# Mutating a minibinder against a ribosomal protein S18 acetyltransferase

The target is ribosomal protein S18-alanine N-acetyltransferase from Aerococcaceae, and the binder is an 88-residue minibinder.

Target sequence: MDSKHYQVVPFTGAQLPEAFRQVIIEGNQALHWNEAQSRDDFQLDQTEYYLLLDHDQVLGYVGLHHVLDEVTLNLVYIQPDLRGQGLGRQLLDFVLNQLAHRGIRHVFLEVRQANAAALGLYQQAGFETLIVRPRYYQHPVDDAVIMQKLLSRSEKEGEPS

Starting binder: MDKEKLKELFQLLVQAVKNNDKEKFAEVLEEIFSALGGEFPSDKDEYYEKVFRYIQGFMRGRRRDPDEPLDEYDVEMYERLVKKLAKQ

Predicted structure:
């Protein structure tokens, strides 16, 4: 991978340029967020996006909400033609490290039980299952797996490998 | 404390946010604090606005239909939020 030109750049929802918003809206539709939900999300104070960029090209992104010392990861997206190359894991690890440096202590997410690829990704990144919400998702019906990762610069160094 | 009563109060709180009913929101939030037994923040207006905006964000940023009944996880999440914001 030529990592010299890849950057991960944070934005608040309000800071997102319209061209990046359009890419995120399309990616979010693949994650079952309609355009109205995405545009509403851009207006929230707690909304942050970390974009994986090659110059001005959006290769992927993480969308999250930040409240006090907690973050919920809402959206993790890699462009389809770039999947299977470890970029999702690299982006996720970068974001988690930045959150830890910012003093975030808890990161939460929800994922379909049937989404083995995403579950594997999050487990490898150190997330643990907190609870399963039965039949939470629709179209099709599926359970939601709520996962948590505890962050700390000292905790991160002390975690068993 | 009655967990069903707390669940009902948080359901009313979320509904007040959905309806942008700030008077009802304040009434219900004070009732939640009475039920929890905690000390209510002295700067009430700032606290109300803070809690209101964060609940609004949860409703907008999730796939959650605001008309769906809250479950135990929802209630625990909102309780944590309300308590943490009271200590700022």
């Amino acid at each position: 991978m030529d990592s010299k030109h890849y950057q991960v750049v944070p934005f608040t929802g309000a800071q997102l340029p319209e061209a990046f918003r359009q890419v995120i809206i399309e990616g979010n539709q693949a994650l079952h967020w309609n355009e109205a939900q995405s545009r509403d999300d851009f207006q929230l104070d707690q909304t942050e996006y970390y974009l994986l960029l090659d110059h001005d090209q959006v290769l992927g992104y993480v969308g999250l909400h930040h409240v006090l010392d907690e973050v919920t990861l809402n959206l993790v997206y890699i462009q389809p033609d770039l999947r299977g190359q470890g970029l999702g894991r690299q982006l996720l690890d970068f974001v988690l490290n930045q959150l830890a440096h910012r003093g975030i202590r808890h990161v939460f997410l929800e994922v379909r039980q049937a989404n083995a690829a995403a579950l594997g990704l999050y487990q490898q990144a150190g997330f643990e299952t907190l609870i399963v919400r039965p039949r939470y998702y629709q179209h099709p019906v599926d359970d939601a797996v709520i996962m948590q990762k505890l962050l700390s610069r000292s905790e991160k160094e002390g975690e068993p490998s | 404390m009655d967990k069903e009563k707390l669940k009902e109060l948080f359901q009313l709180l979320v509904q007040a946010v959905k309806n942008n009913d700030k008077e009802k929101f304040a009434e219900v939030l004070e009732e939640i604090f009475s039920a929890l037994g905690g000390e209510f923040p002295s700067d009430k207006d700032e606290y109300y606005e803070k809690v209101f905006r964060y609940i609004q964000g949860f409703m907008r940023g999730r796939r959650r239909d605001p008309d769906e009944p809250l479950d135990e996880y929802d209630v625990e999440m909102y309780e944590r939020l309300v308590k943490k914001l009271a200590k700022q």

The target's site spans helices, strands and loops. It includes acidic residues (Asp40, Asp41, Asp45, Asp69, Glu70), hydrophobic and aromatic ones (Trp33, Leu44, Val67, Leu68, Ile131, Tyr136, Tyr137, Ile146) and the basic Arg133. All structures and outcomes here come from computation, and none from experiment. Each step mutates the running best and is compared with it.

## Step 1: R63A+Y73L

The binder's loop residue Arg63 grazes the target's Gln37, while Tyr73 in helix 4 packs against the target's Ile131, Arg133 and Ile146. The pair comes out behind in the prediction, with no reliable pose. Losing the aromatic ring may matter, but neither mutation is tested alone.

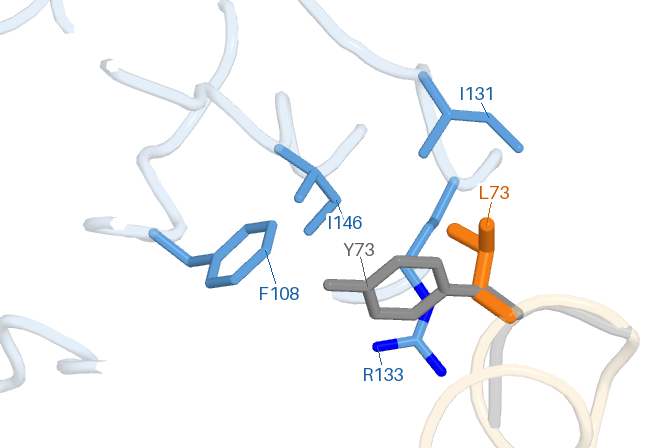
Y73L overlaid on the earlier pose near target Ile131, Arg133 and Ile146, with the old side chain gray, the new one orange and target residues blue. In every panel, a dashed line is a polar contact in that particular model; the text counts only contacts that most of the models share.

## Step 2: R80Q+L85V

In binder helix 4, Arg80 forms a salt bridge with the target's Glu70, and Leu85 rests on the target's Leu68. Predicted binding is weaker. Gln80 holds no steady contact and the shorter Val85 hardly reaches Leu68, so either loss could contribute.

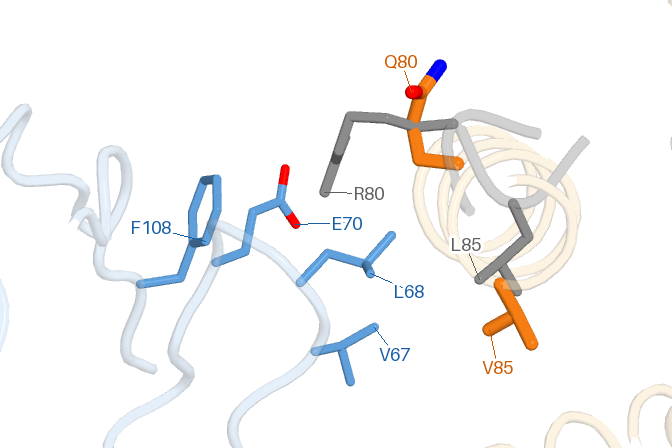
R80Q+L85V beside target Val67, Leu68, Glu70 and Phe108.

## Step 3: G61L

Gly61, in binder helix 3, only brushes the target's Trp33, Asp41, Leu44 and His65. With leucine, predicted binding is essentially unchanged. Leu61 packs against the target's Trp33, His65 and Asn74, so there appears to be room, but the added contact earns nothing. The starting design remains the running best.

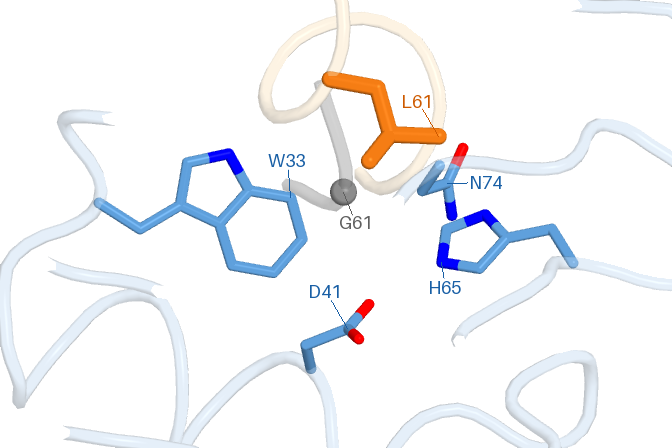
G61L among target Trp33, Asp41, His65 and Asn74.

## Step 4: R80N+Q88L

The binder's Arg80 pairs with the target's Glu70, and its terminal Gln88 lies against the target's Leu68. This variant comes out behind in the prediction. It has no dependable pose, so contacts cannot show which mutation is responsible.

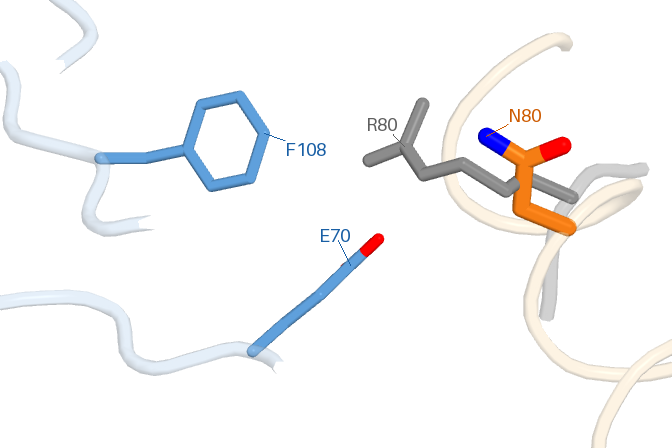
R80N near target Glu70 and Phe108.

## Step 5: K84E+L85F

Lys84 in binder helix 4 bridges to the target's Asp69 and Glu70 and, like neighboring Leu85, touches the target's Leu68. Predicted binding is far weaker, and the pose is uncertain. A glutamate would plausibly be repelled by this acidic patch, though the bulkier phenylalanine may also fit poorly.

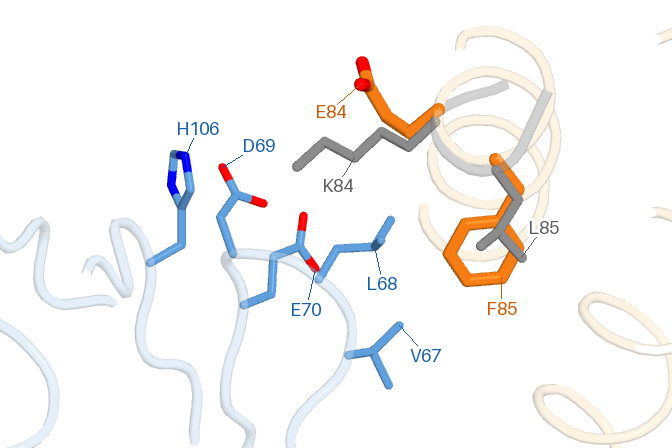
K84E+L85F overlaid on the earlier pose near target Leu68, Asp69 and Glu70.

## Step 6: R53K+G61A

Both positions lie in binder helix 3, where Arg53 skims the target's Asp45 and Gln46, and Gly61 sits loosely by the target's Trp33. The pair comes out far ahead in the prediction and becomes the running best.

Lys53 forms a salt bridge with Asp45 and a backbone hydrogen bond to Gln46. Ala61 packs on Trp33, and the binder's Arg64 gains contact with the target's Tyr136. Alanine may steady the helix while filling a small gap, although leucine also reached Trp33 without benefit and neither mutation is isolated here.

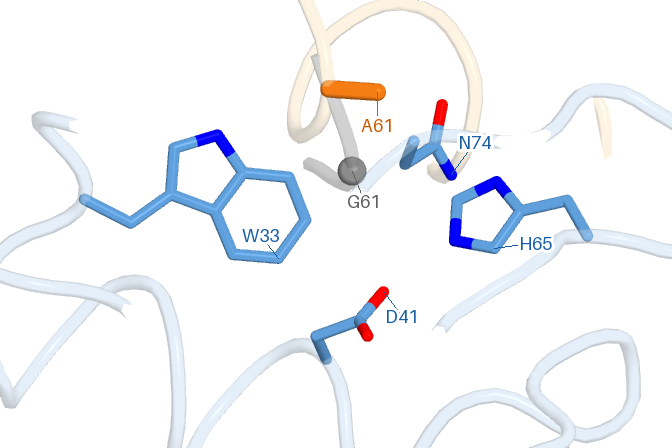
G61A among target Trp33, Asp41, His65 and Asn74.

## Step 7: Y54L+R80I

Tyr54 in binder helix 3 lies on the target's Gln46 and Val67, while Arg80 contacts the target's Glu70 and Phe108. Predicted binding is much weaker. The pose shifts, and both new side chains make only glancing contact. The binder's Lys53 loses the target's Asp45, and its Tyr73 leaves the target's Ile131 and Ile146. New contacts elsewhere apparently fail to compensate.

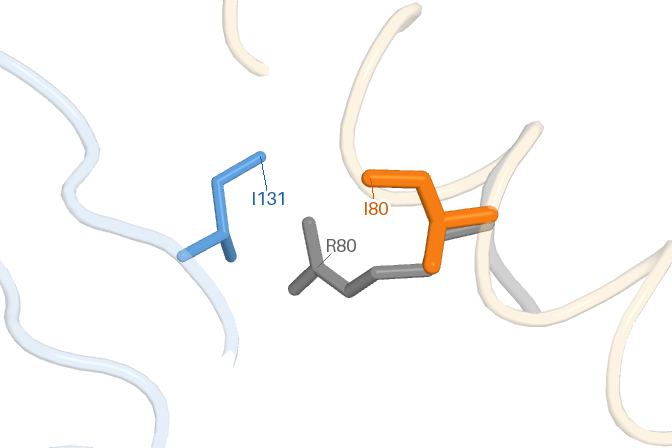
R80I near target Ile131, with the old binder overlaid on the new pose.

## Step 8: R60I

In the running best, Arg60 of binder helix 3 packs against the target's Asp40. Isoleucine comes out ahead in the prediction and is carried forward.

Ile60 nestles among the target's Trp33, Gln37, Asp40, Asp41 and Leu44, with a backbone hydrogen bond to Gln37. The binder's Arg63 also gains packing and a backbone hydrogen bond with the target's Tyr136, though its Lys84 slips off the target's Leu68. Despite the nearby acids, this spot seems to reward compact shape over positive charge.

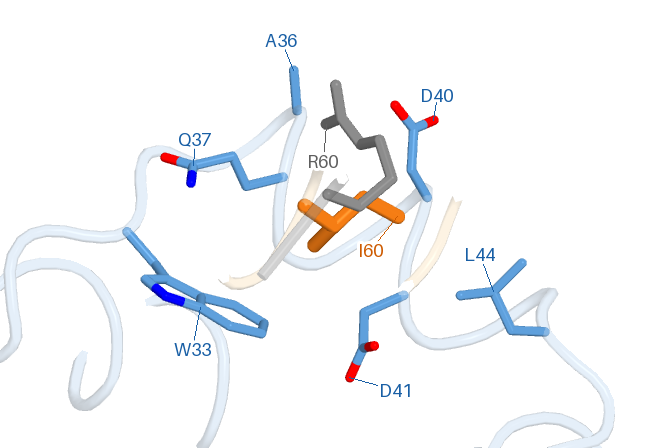
R60I among target Trp33, Gln37, Asp40, Asp41 and Leu44.

## Step 9: R64M+D71I

In the binder's loop, Arg64 packs on the target's Tyr136 and hydrogen-bonds to its backbone, while Asp71 pairs with the target's Arg133. Predicted binding weakens. Met64 and Ile71 still touch those partners but lose the polar bonds, and the binder's Arg63 lets go of Tyr136. Packing alone probably cannot replace this polar network.

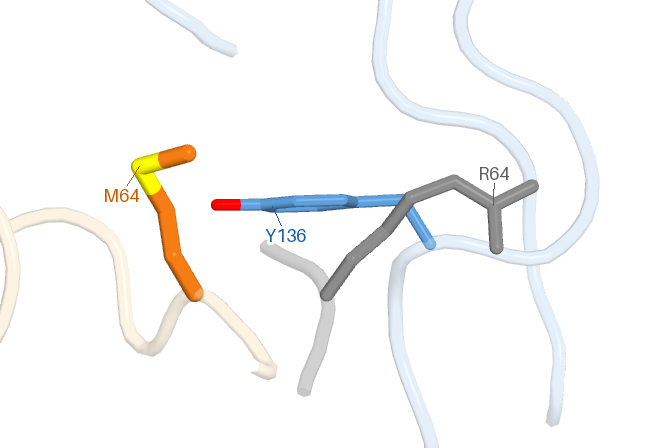
R64M beside target Tyr136, with the old binder overlaid on the new pose.

## Step 10: R80D

This mutation reverses the charge of the binder's Arg80, which pairs with the target's Glu70. The variant comes out about level in the prediction. Asp80 has no lasting contact, and the binder's Lys84 loses its bridge to the target's Asp69. Arg80 thus looks dispensable here, hinting that the accompanying mutations mattered in steps 2, 4 and 7.

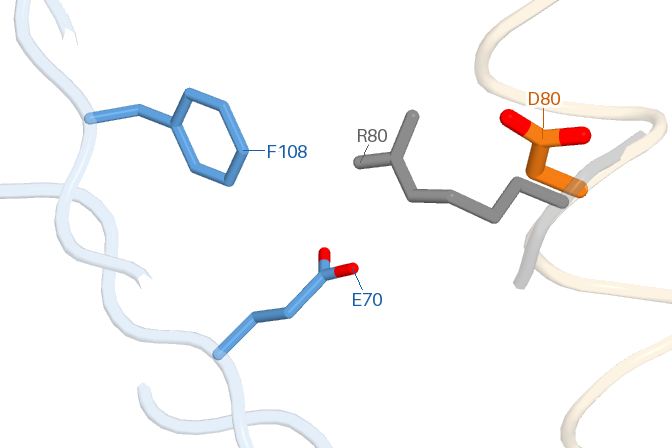
R80D near target Glu70 and Phe108.

## Step 11: R63K

The binder's Arg63 hydrogen-bonds to the backbone of the target's Leu31, packs on its Tyr136 and Tyr137, and makes a backbone hydrogen bond to Tyr136. Predicted binding holds steady. Lys63 keeps everything except the Leu31 bond, suggesting that either long basic side chain can lie along the tyrosines.

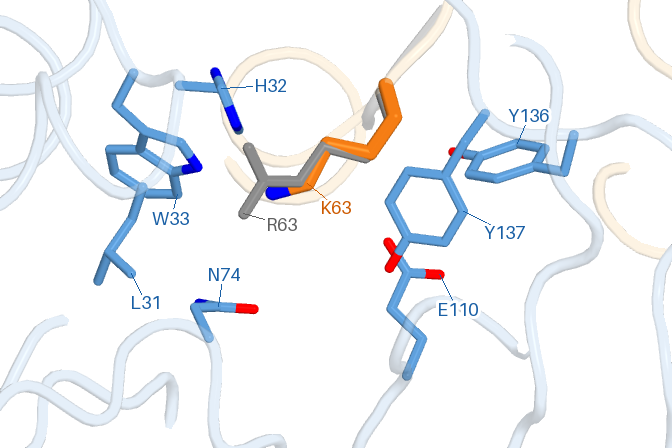
R63K near target Leu31, Tyr136 and Tyr137.

## Step 12: Y73W

The binder's Tyr73 covers the target's Ile131, Arg133 and Ile146. Tryptophan leaves predicted binding about the same. The larger ring keeps those partners and also reaches the target's Phe108 and Leu130, but the contacts do not explain why this brings no gain.

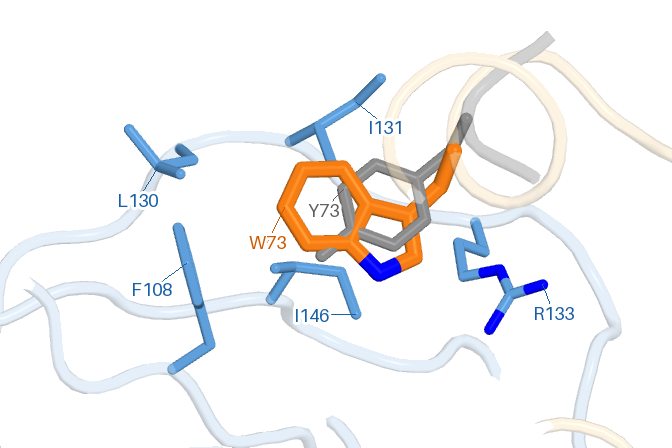
Y73W against target Phe108, Leu130, Ile131, Arg133 and Ile146.

## Step 13: I60T+R80K

The binder's Ile60 sits between the target's Trp33 and Leu44, and its Arg80 bridges to the target's Glu70. The prediction shows little difference. Thr60 retains the target's Trp33, Gln37 and Asp41 but not Asp40 or Leu44, while Lys80 preserves the bridge. Threonine shares isoleucine's branched shape, which may be enough.

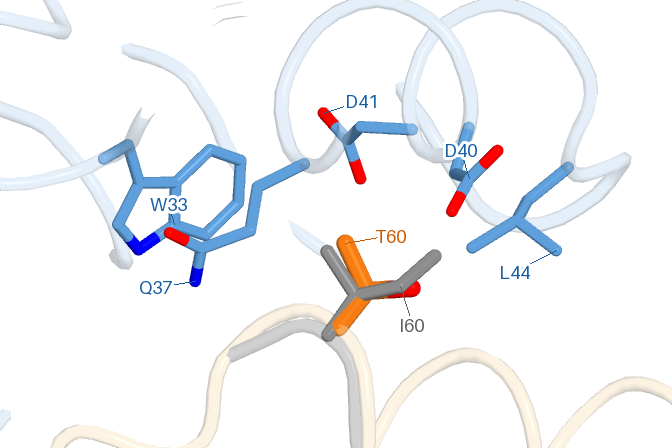
I60T among target Trp33, Gln37, Asp40, Asp41 and Leu44.

## Step 14: Q56R+R80H

Gln56 in binder helix 3 just reaches the target's Leu44, and Arg80 pairs with the target's Glu70. The variant ties, roughly, in the prediction. Arg56 is equally peripheral, and His80 packs on Glu70 and hydrogen-bonds to it. Both positions seem tolerant, and the step 8 design remains the running best.

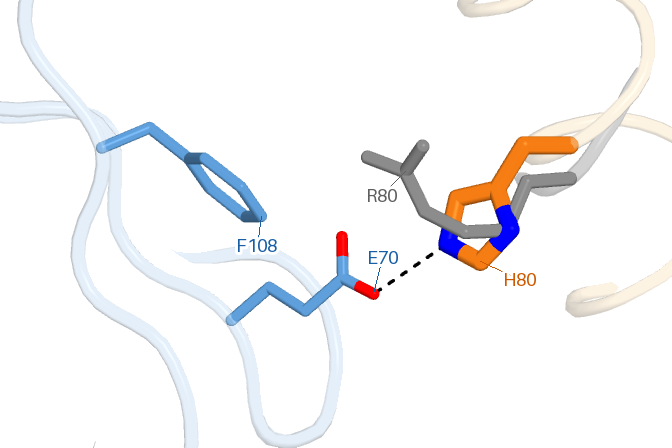
R80H near target Glu70 and Phe108.

## Step 15: Y54I+M77R

The binder's Tyr54 packs on the target's Gln46 and Val67, whereas Met77 in helix 4 has no consistent partner. Predicted binding is stronger, making this the running best.

Ile54 keeps only Val67, and the binder's Lys84 regains the target's Leu68. Arg77 sits near the target's Arg133, a like-charge pairing that would normally be unfavorable. The contacts do not readily explain the gain, and neither mutation can claim it alone.

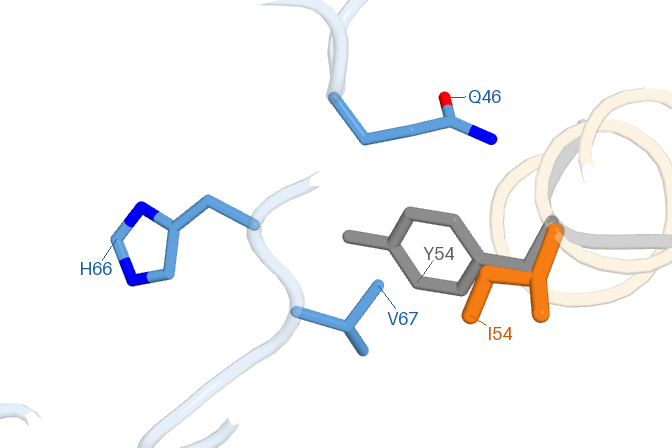
Y54I near target Gln46, His66 and Val67.

## Step 16: R62Q

The binder's loop residue Arg62 now only grazes the target's Gln37 and Tyr136. Predicted binding hardly moves. Gln62 touches them just as lightly, so the charge here probably contributes little.

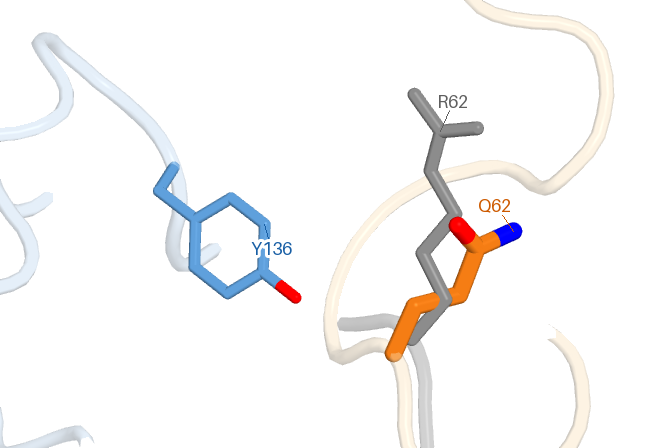
R62Q near target Tyr136.

## Step 17: K53R+I60R

Both mutations restore starting residues. The binder's Lys53 engages the target's Asp45 and Gln46, and its Ile60 occupies the patch by the target's Trp33. The pair comes out behind in the prediction.

Arg53 keeps the Asp45 bridge but loses the Gln46 bond. Arg60 packs only on the target's Asp40, and the binder's Arg63 loses the target's Tyr136. This mirrors step 8 and points toward position 60.

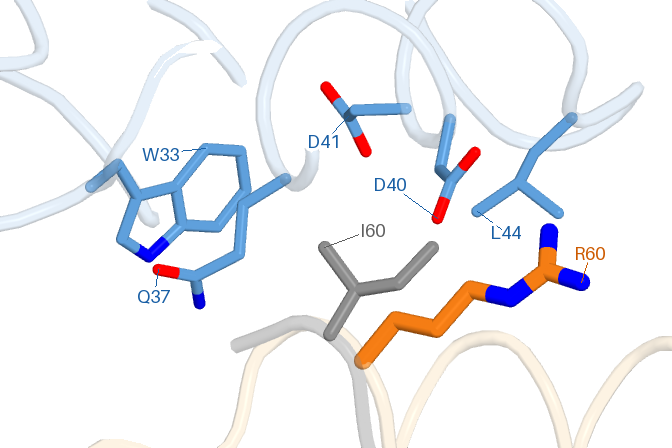
I60R near target Trp33, Gln37, Asp40, Asp41 and Leu44.

## Step 18: K53R+R63K

The binder's Lys53 holds the target's Asp45 and Gln46, while its Arg63 contacts the target's Leu31, Tyr136 and Tyr137. Predicted binding is about equal. Arg53 keeps both the salt bridge and the backbone bond, and Lys63 stays on the tyrosines. Arginine's acceptability at 53 suggests, without proving, that Ala61 mattered more in step 6 and Arg60 in step 17.

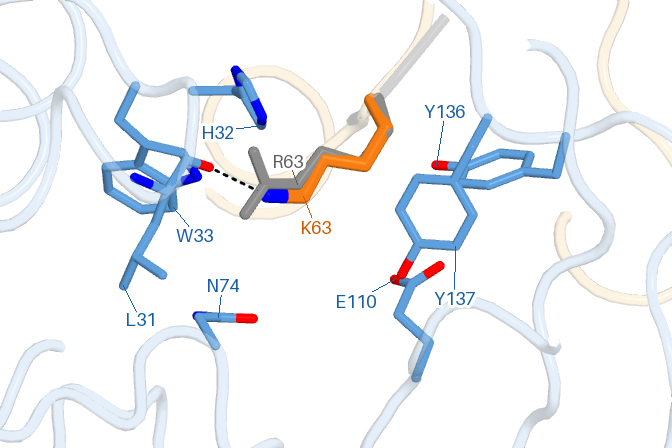
R63K near target Leu31, Tyr136 and Tyr137.

## The design with R53K+Y54I+R60I+G61A+M77R

The step 15 design is the overall best. Its predicted binding is far stronger than that of the starting binder, and its interface is modelled with confidence.

Final binder: MDKEKLKELFQLLVQAVKNNDKEKFAEVLEEIFSALGGEFPSDKDEYYEKVFKIIQGFMIARRRDPDEPLDEYDVERYERLVKKLAKQ

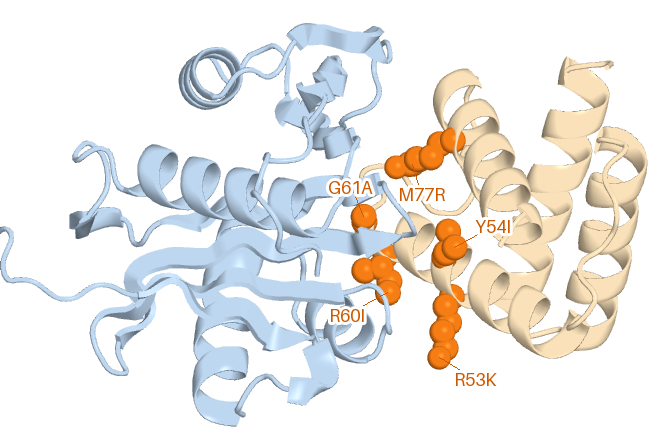
The final complex, with the target pale blue, the binder pale orange and side chains that differ from the start as orange spheres.

## What this target wants from a binder

In binder helix 3, the predictions favor a compact, branched residue at 60 against the target's Trp33 and Gln37, the only gain traced to a single mutation. They also favor alanine at 61 and either lysine or arginine at 53, facing the target's Asp45. Isoleucine at 54, on the target's Val67, is supported only together with the binder's Arg77.

In the binder's loop and helix 4, the favored designs keep long basic side chains at 63 and 64 along the target's Tyr136, and aspartates at 71 and 74 with an aromatic ring at 73 around the target's Arg133. The binder's Lys84 and Leu85 cover the target's Leu68 and the acids beside it. Binder positions 56, 62 and 80 appear flexible.

The predictions argue against arginine at binder position 60 and, from paired mutations only, against replacing the polar residues at 64 and 71 with hydrophobic ones, shrinking 63 and 73, or disturbing 84 and 85. Extra bulk at 61 or 73 adds contacts without improving predicted binding.